Designing a minibinder against transcription factor E

A tryptophan on a loop is the most distinctive residue of this site on transcription factor E, from the TACK group of archaea. The rest of the site is mostly helical, mixing hydrophobic side chains with lysines and arginines.

Target sequence, possibly one domain of the protein: MSTDEDLYLKIAGSVGGDDAIGVVSKLIQLKSATDEEIASHSGLRLPSVRRVLYRLLELNLVRYEERRDEATQKVSFLWSPTVDQVEGYINNLRKIILNKLLSKLEFVKAHEMYRCSMNSAHGSRQSPVSLSWLTFEEAVELFFKCPVCGAPLEPVNTQDFAKRLEEKIKRIREEMASSSK

Starting binder, 92 residues: RRFSLEGFLIFPFGENSEAFLDYFEEELDEEEAESEDSDEVRQVLSDLRAIFRRLAEIDPDDSPDKREAIREEREELQDELLFLLIEFDFLD

The predicted pose of the binder on its target:
Amino acid sequence: MSTDEDLYLKIAGSVGGDDAIGVVSKLIQLKSATDEEIASHSGLRLPSVRRVLYRLLELNLVRYEERRDEATQKVSFLWSPTVDQVEGYINNLRKIILNKLLSKLEFVKAHEMYRCSMNSAHGSRQSPVSLSWLTFEEAVELFFKCPVCGAPLEPVNTQDFAKRLEEKIKRIREEMASSSK
Amino acid sequence: RRFSLEGFLIFPFGENSEAFLDYFEEELDEEEAESEDSDEVRQVLSDLRAIFRRLAEIDPDDSPDKREAIREEREELQDELLFLLIEFDFLD
Repeated sequence: MSTDEDLYLKIAGSVGGDDAIGVVSKLIQLKSATDEEIASHSGLRLPSVRRVLYRLLELNLVRYEERRDEATQKVSFLWSPTVDQVEGYINNLRKIILNKLLSKLEFVKAHEMYRCSMNSAHGSRQSPVSLSWLTFEEAVELFFKCPVCGAPLEPVNTQDFAKRLEEKIKRIREEMASSSK
Repeated sequence: RRFSLEGFLIFPFGENSEAFLDYFEEELDEEEAESEDSDEVRQVLSDLRAIFRRLAEIDPDDSPDKREAIREEREELQDELLFLLIEFDFLD
């Protein structure tokens, strides 16, 4: 289990690799910085930092404001991480996943589920059975025979799966509650 | 219990998400991942990688319906991944 800061770093890495992790980790440490300050502290070359910053900006993972140096009148961009938007982004993803878990839980509680008795590989996406278990009604339409190999369809014991869904639902709700203020 | 829910939550809509898939494959490899369950997860990750490559290759001038159909396919694979990880007890 990771902190929200850990998740922010993982999101940056998924978008822009190690360079993005380097940029974002220094932005978090510095709270705000110019591209030159980020390059200096991260050891990354300035053009690489700039490419990463604009990519992250496109995804709302950073923001900037203009800063005028009073001594030189030079204008530069002061970059900062969008911590509040990242937290909202993560909570929106939690809500989406929570709704999927709740829907799946309701579905497996309301239906008797079936699968091919011969080969779990018939759960591959190469067949109509491959992506999901079948309901009783679907199994009846197939005469309780796997449409890939003809083996009997057998009941699935969904108790452990439903228990794991409930555990994940509880955890996500707790995470959403701790993040809402 | 090799994957965190937080790791799955970072599944972005980004166009170049191969680094994210590399992260999942590395997490899958940390324990002796020679089971048929791990192979099924690897197959879904491989299919997602192909989807991300297809999305990166789509001409911006192509029909919006074509792009949306591929995004729907991606979403179905992401859901399949989620429920496989739960079914196999890989998700923390």

All structures here are predictions, and every effect described comes from a computed assessment of the interface, not from experiment.

The binder uses helix 1 to cover target L7, K10, I11, L93 and I97. Its helix 4 and tail lie along target K100, W133, F161, R164 and K168. Each variant is compared with the working design, initially the starting binder.

1. F to L at position 83 is predicted to weaken binding greatly. In helix 4, F83 rests against target F161, L165, K100 and K104, whose long lysine stems add hydrophobic surface. With leucine, no reliable pose emerges, suggesting that this pocket needs a broad aromatic ring.

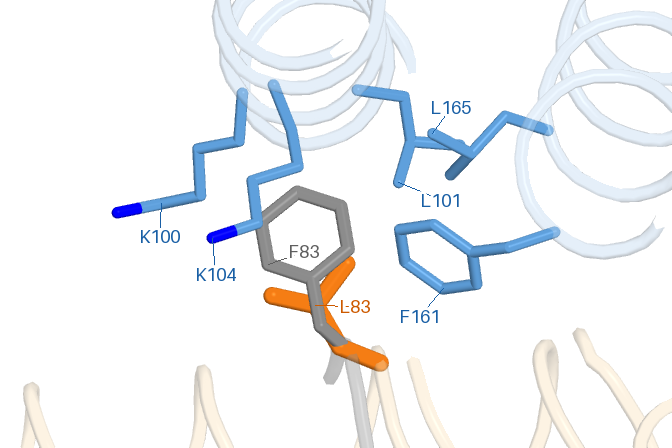
F to L at position 83 beside target K100, K104, F161 and L165, with the old side chain gray, the new one orange and target residues blue. Only one of the repeated predictions is pictured each time, with dashes for its possible hydrogen bonds; the text follows the consensus of the predictions, so the two can differ.

2. With E to F at position 87, the modelled interface is essentially unchanged. Both side chains lie against target W133 and F161 from helix 4. The hydrogen bond to target R164 persists, as it uses the binder's backbone. The working design keeps glutamate.

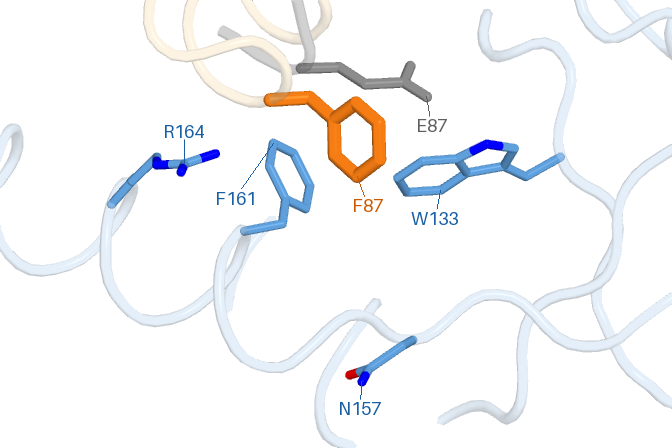
E to F at position 87, with target W133, F161 and R164.

3. L to K at position 77 improves the modelled interface. This helix 4 leucine only grazes target R125, and lysine finds no lasting partner. Binder E80 also loses its salt bridge to R125, and binder P12 leaves target S14, so the contacts do not explain the gain. K77 enters the working design.

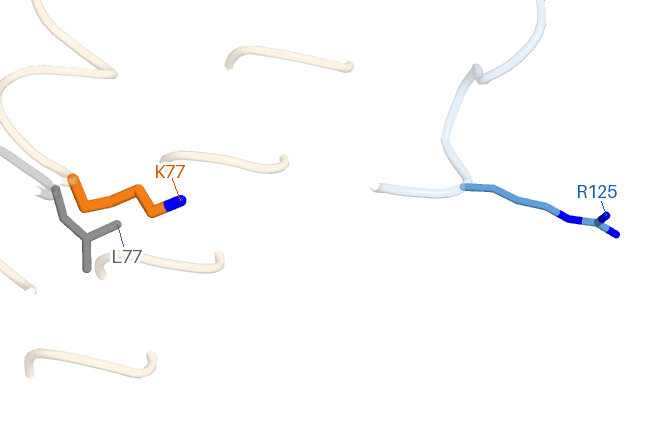
L to K at position 77, with target R125.

4. G to S at position 14 is predicted to be harmless, but is not adopted. The loop glycine brushes target S14, while serine makes no steady contact. Nearby, binder P12 gains target L93 and binder I10 loses target K10, changes that may offset each other.

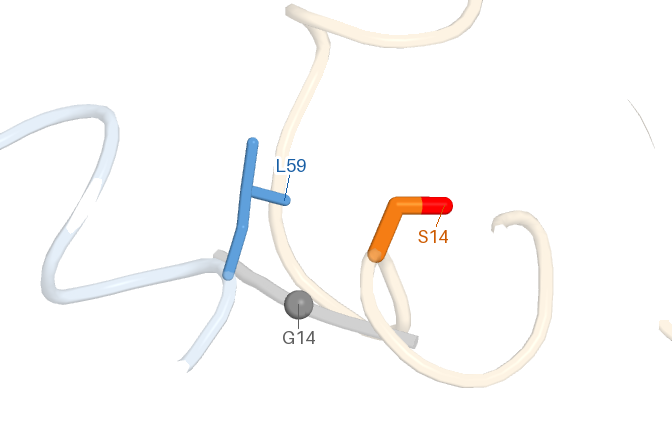
G to S at position 14 near target L59, with the old binder overlaid on the new pose.

5. D to V at position 89 is strongly disfavored by the calculation. In the tail, D89 lies against target R164 and forms a salt bridge with it. Valine cannot pair with that charge and loses contact. The pose shifts, separating binder L5 and E6 from target I172 and L7. Although binder E87 takes up a salt bridge to R164, aspartate apparently helps position the tail.

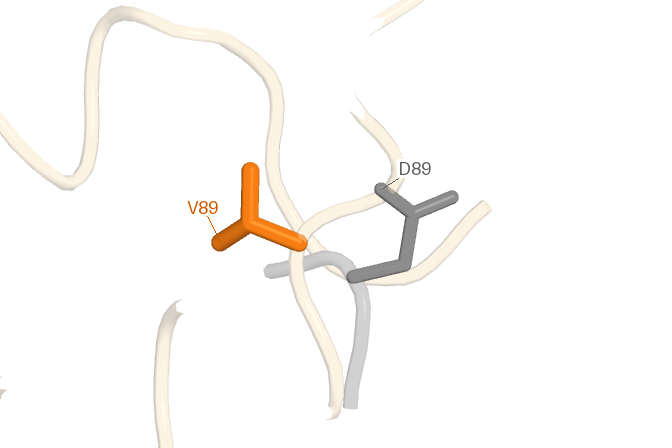
D to V at position 89, with the old binder overlaid on the new pose and no target residue near enough to draw.

6. E to Y at position 87 ranks level with the working design and is left out. Tyrosine retains the contacts with target W133, F161 and R164 and reaches V156, while binder F83 and L84 pick up target L131. As with phenylalanine, an aromatic ring here brings no predicted advantage.

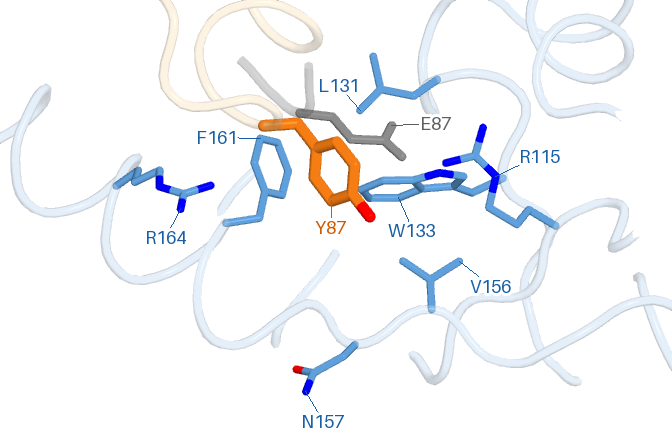
E to Y at position 87, with target W133, V156, F161 and R164.

7. Under F to M at position 83, the modelled interface deteriorates. Phenylalanine contacts target K100, L101, K104, F161 and L165, whereas methionine keeps only K104. Together with the leucine result, this suggests that hydrophobicity alone cannot replace a flat ring.

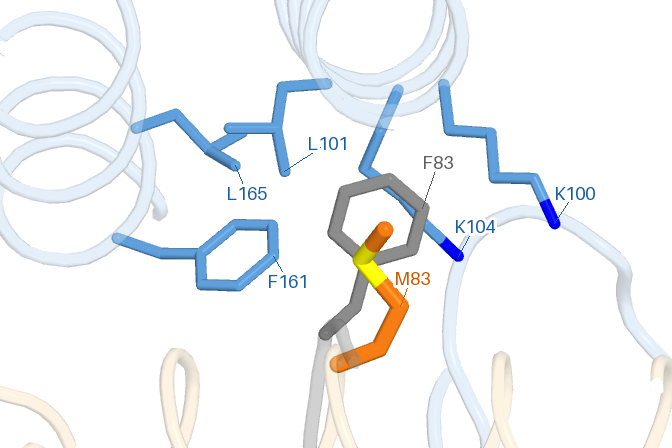
F to M at position 83, with target K100, L101, K104, F161 and L165.

8. G to S at position 14, combined with Q to M at position 43, leaves predicted binding about the same. Serine, like glycine, only skims target S14. In helix 3, methionine leans on target R125, where glutamine had no stable partner, and binder E6 gains a salt bridge to target K10. Neither substitution is retained.

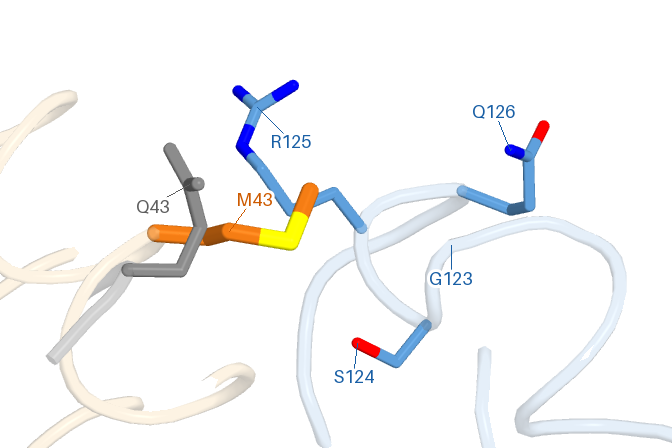
Q to M at position 43, with target S124, R125 and Q126.

9. E to K at position 36 and E to D at position 80 are together neutral in the calculation, and both are dropped. The helix 3 glutamate lies against target S120, which lysine hardly reaches. In helix 4, aspartate grazes target S130 and L131, where glutamate had no steady contact. Both positions appear peripheral.

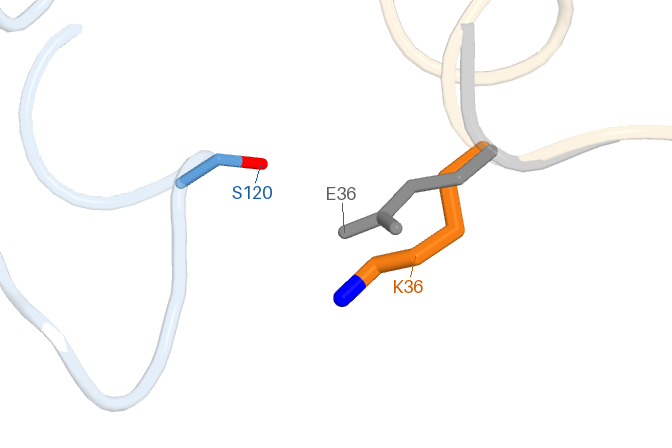
E to K at position 36 near target S120, with the old binder overlaid on the new pose.

10. F to Y at position 20 makes no appreciable difference to the ranking. Unlike phenylalanine, tyrosine reaches from helix 2 to target S14. Binder I10 gains a backbone hydrogen bond to that serine and binder E87 a salt bridge to target R115, while binder E6 leaves target L7. The working design stands.

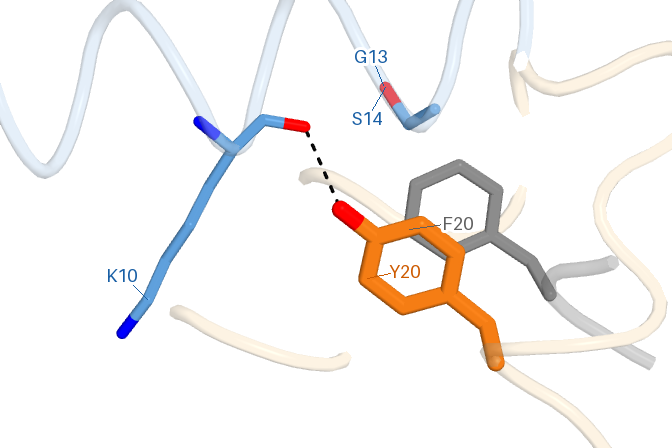
F to Y at position 20, with target K10, G13 and S14.

11. F to L at position 13 is predicted to be harmless. The helix 1 ring sits on target L93, whereas leucine makes only a glancing contact with target Y89. This ring seems more dispensable than binder F83, though it stays in the working design.

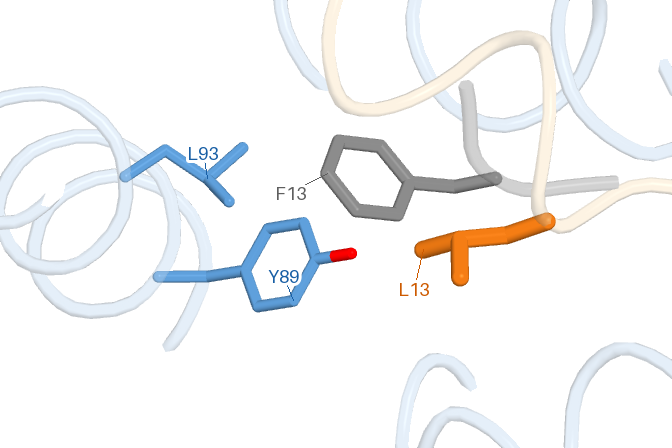
F to L at position 13, with target Y89 and L93.

12. L to M at position 91 ranks about the same and is not kept. Either tail residue lies along target K168 and hydrogen bonds to it through the backbone. Both hydrophobic side chains seem adequate to cover the lysine's stem.

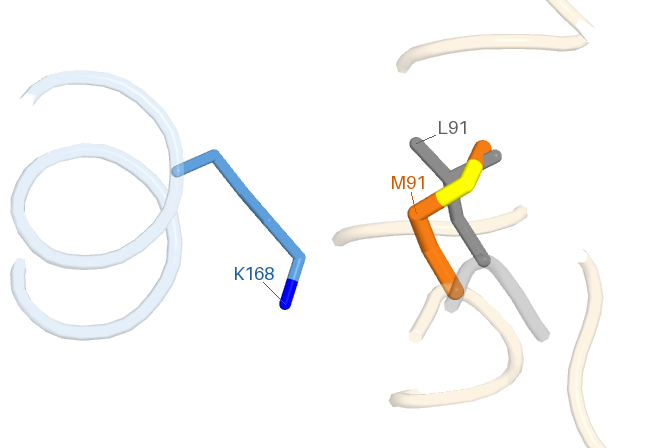
L to M at position 91, with target K168.

13. L to I at position 9, with P to Y at position 12, is predicted to strengthen binding. Isoleucine keeps leucine's contact with target L93 but gives up R94. Tyrosine settles on target I97, where proline had no steady contact. Binder I10 gains a backbone hydrogen bond to target S14, binder F11 meets the same serine, and binder F13 reaches target I96. Replacing proline may regularize helix 1 while adding hydrophobic coverage, but neither substitution can be credited alone. Both join the working design.

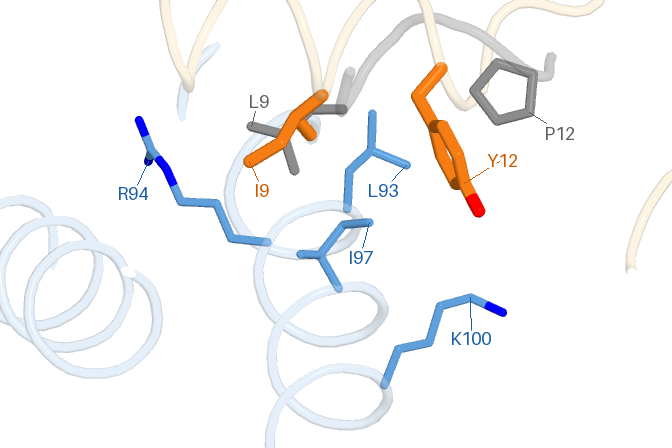
L to I at position 9 and P to Y at position 12, with target L93, R94, I97 and K100.

14. L to G at position 5 and K to R at position 77 leave the modelled interface about as good as before. Glycine gives up leucine's contact with target R171, and arginine brushes target R125, which lysine did not steadily touch. Binder I10 and D92 lose backbone hydrogen bonds to target S14 and R171, perhaps offset by binder E15 settling against target V15 and R55. The pair is not carried forward.

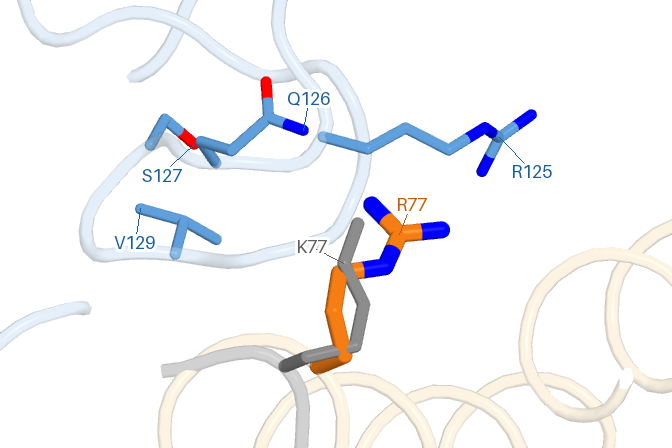
K to R at position 77, with target R125, Q126, S127 and V129.

15. F to Y at position 83 is neither favored nor disfavored by the calculation. Tyrosine holds target K104 and F161 but loses K100 and L165. Its tolerance, unlike leucine or methionine, supports a preference for an aromatic ring. Binder D89 also loses its salt bridge to target R164, so that bridge alone may not explain the valine result. F83 remains.

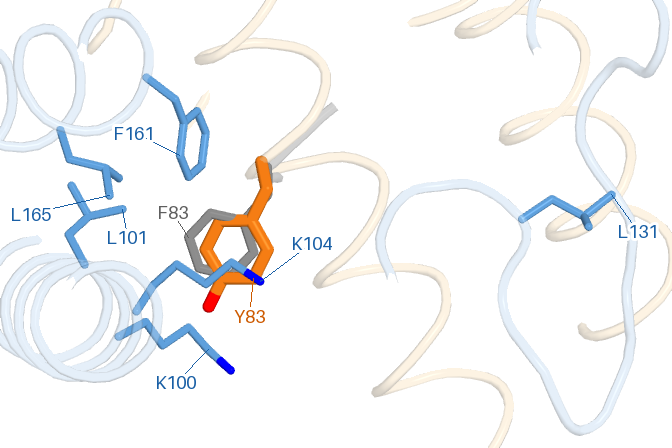
F to Y at position 83, with target K100, K104, F161 and L165.

16. I to G at position 10 and Y to E at position 12 rank far lower together. Glycine loses isoleucine's contacts with target K10, I11 and S14. Glutamate trades tyrosine's packing on target I97 for a salt bridge to target K100. The pose shifts, and binder F11 and E15 also leave target S14. Lost hydrophobic packing and glycine's poor helix propensity are plausible causes, though the two substitutions cannot be separated.

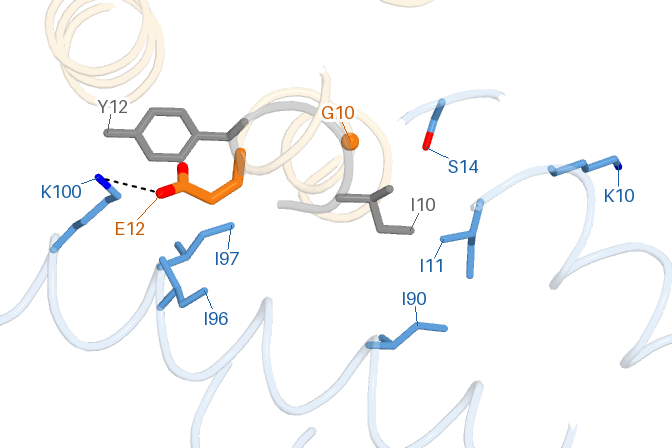
I to G at position 10 and Y to E at position 12, with target K10, I11, S14, I97 and K100.

The best design is variant 13, which carries I9, Y12 and K77. It ranks far higher than the starting binder, and its interface is predicted with confidence.

Final sequence: RRFSLEGFIIFYFGENSEAFLDYFEEELDEEEAESEDSDEVRQVLSDLRAIFRRLAEIDPDDSPDKREAIREEREEKQDELLFLLIEFDFLD

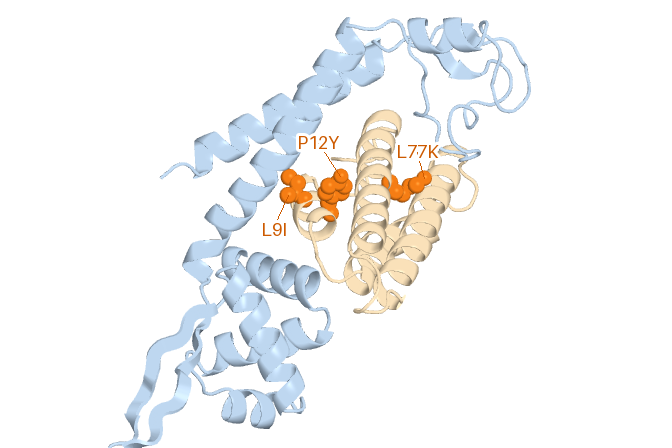
The final complex, with the target pale blue, the binder pale orange and side chains that differ from the start as orange spheres.

The predictions favor a binder that covers two hydrophobic patches. On helix 4, position 83 needs an aromatic ring, F or Y, against target K104 and F161, with L82 and I86 packing alongside. On helix 1, the favored arrangement places I9, I10 and Y12 against target L93, I11 and I97, respectively, though their individual contributions are unresolved. Aspartate is preferred to valine at binder position 89, beside target R164, and lysine to leucine at 77. Binder positions 13, 14, 20, 87 and 91 tolerate the alternatives tried.

The calculations argue against L or M at 83, V at 89, and the combination of G at 10 with E at 12. Extra contacts at the rim, around target R125 and L131, bring no predicted gain.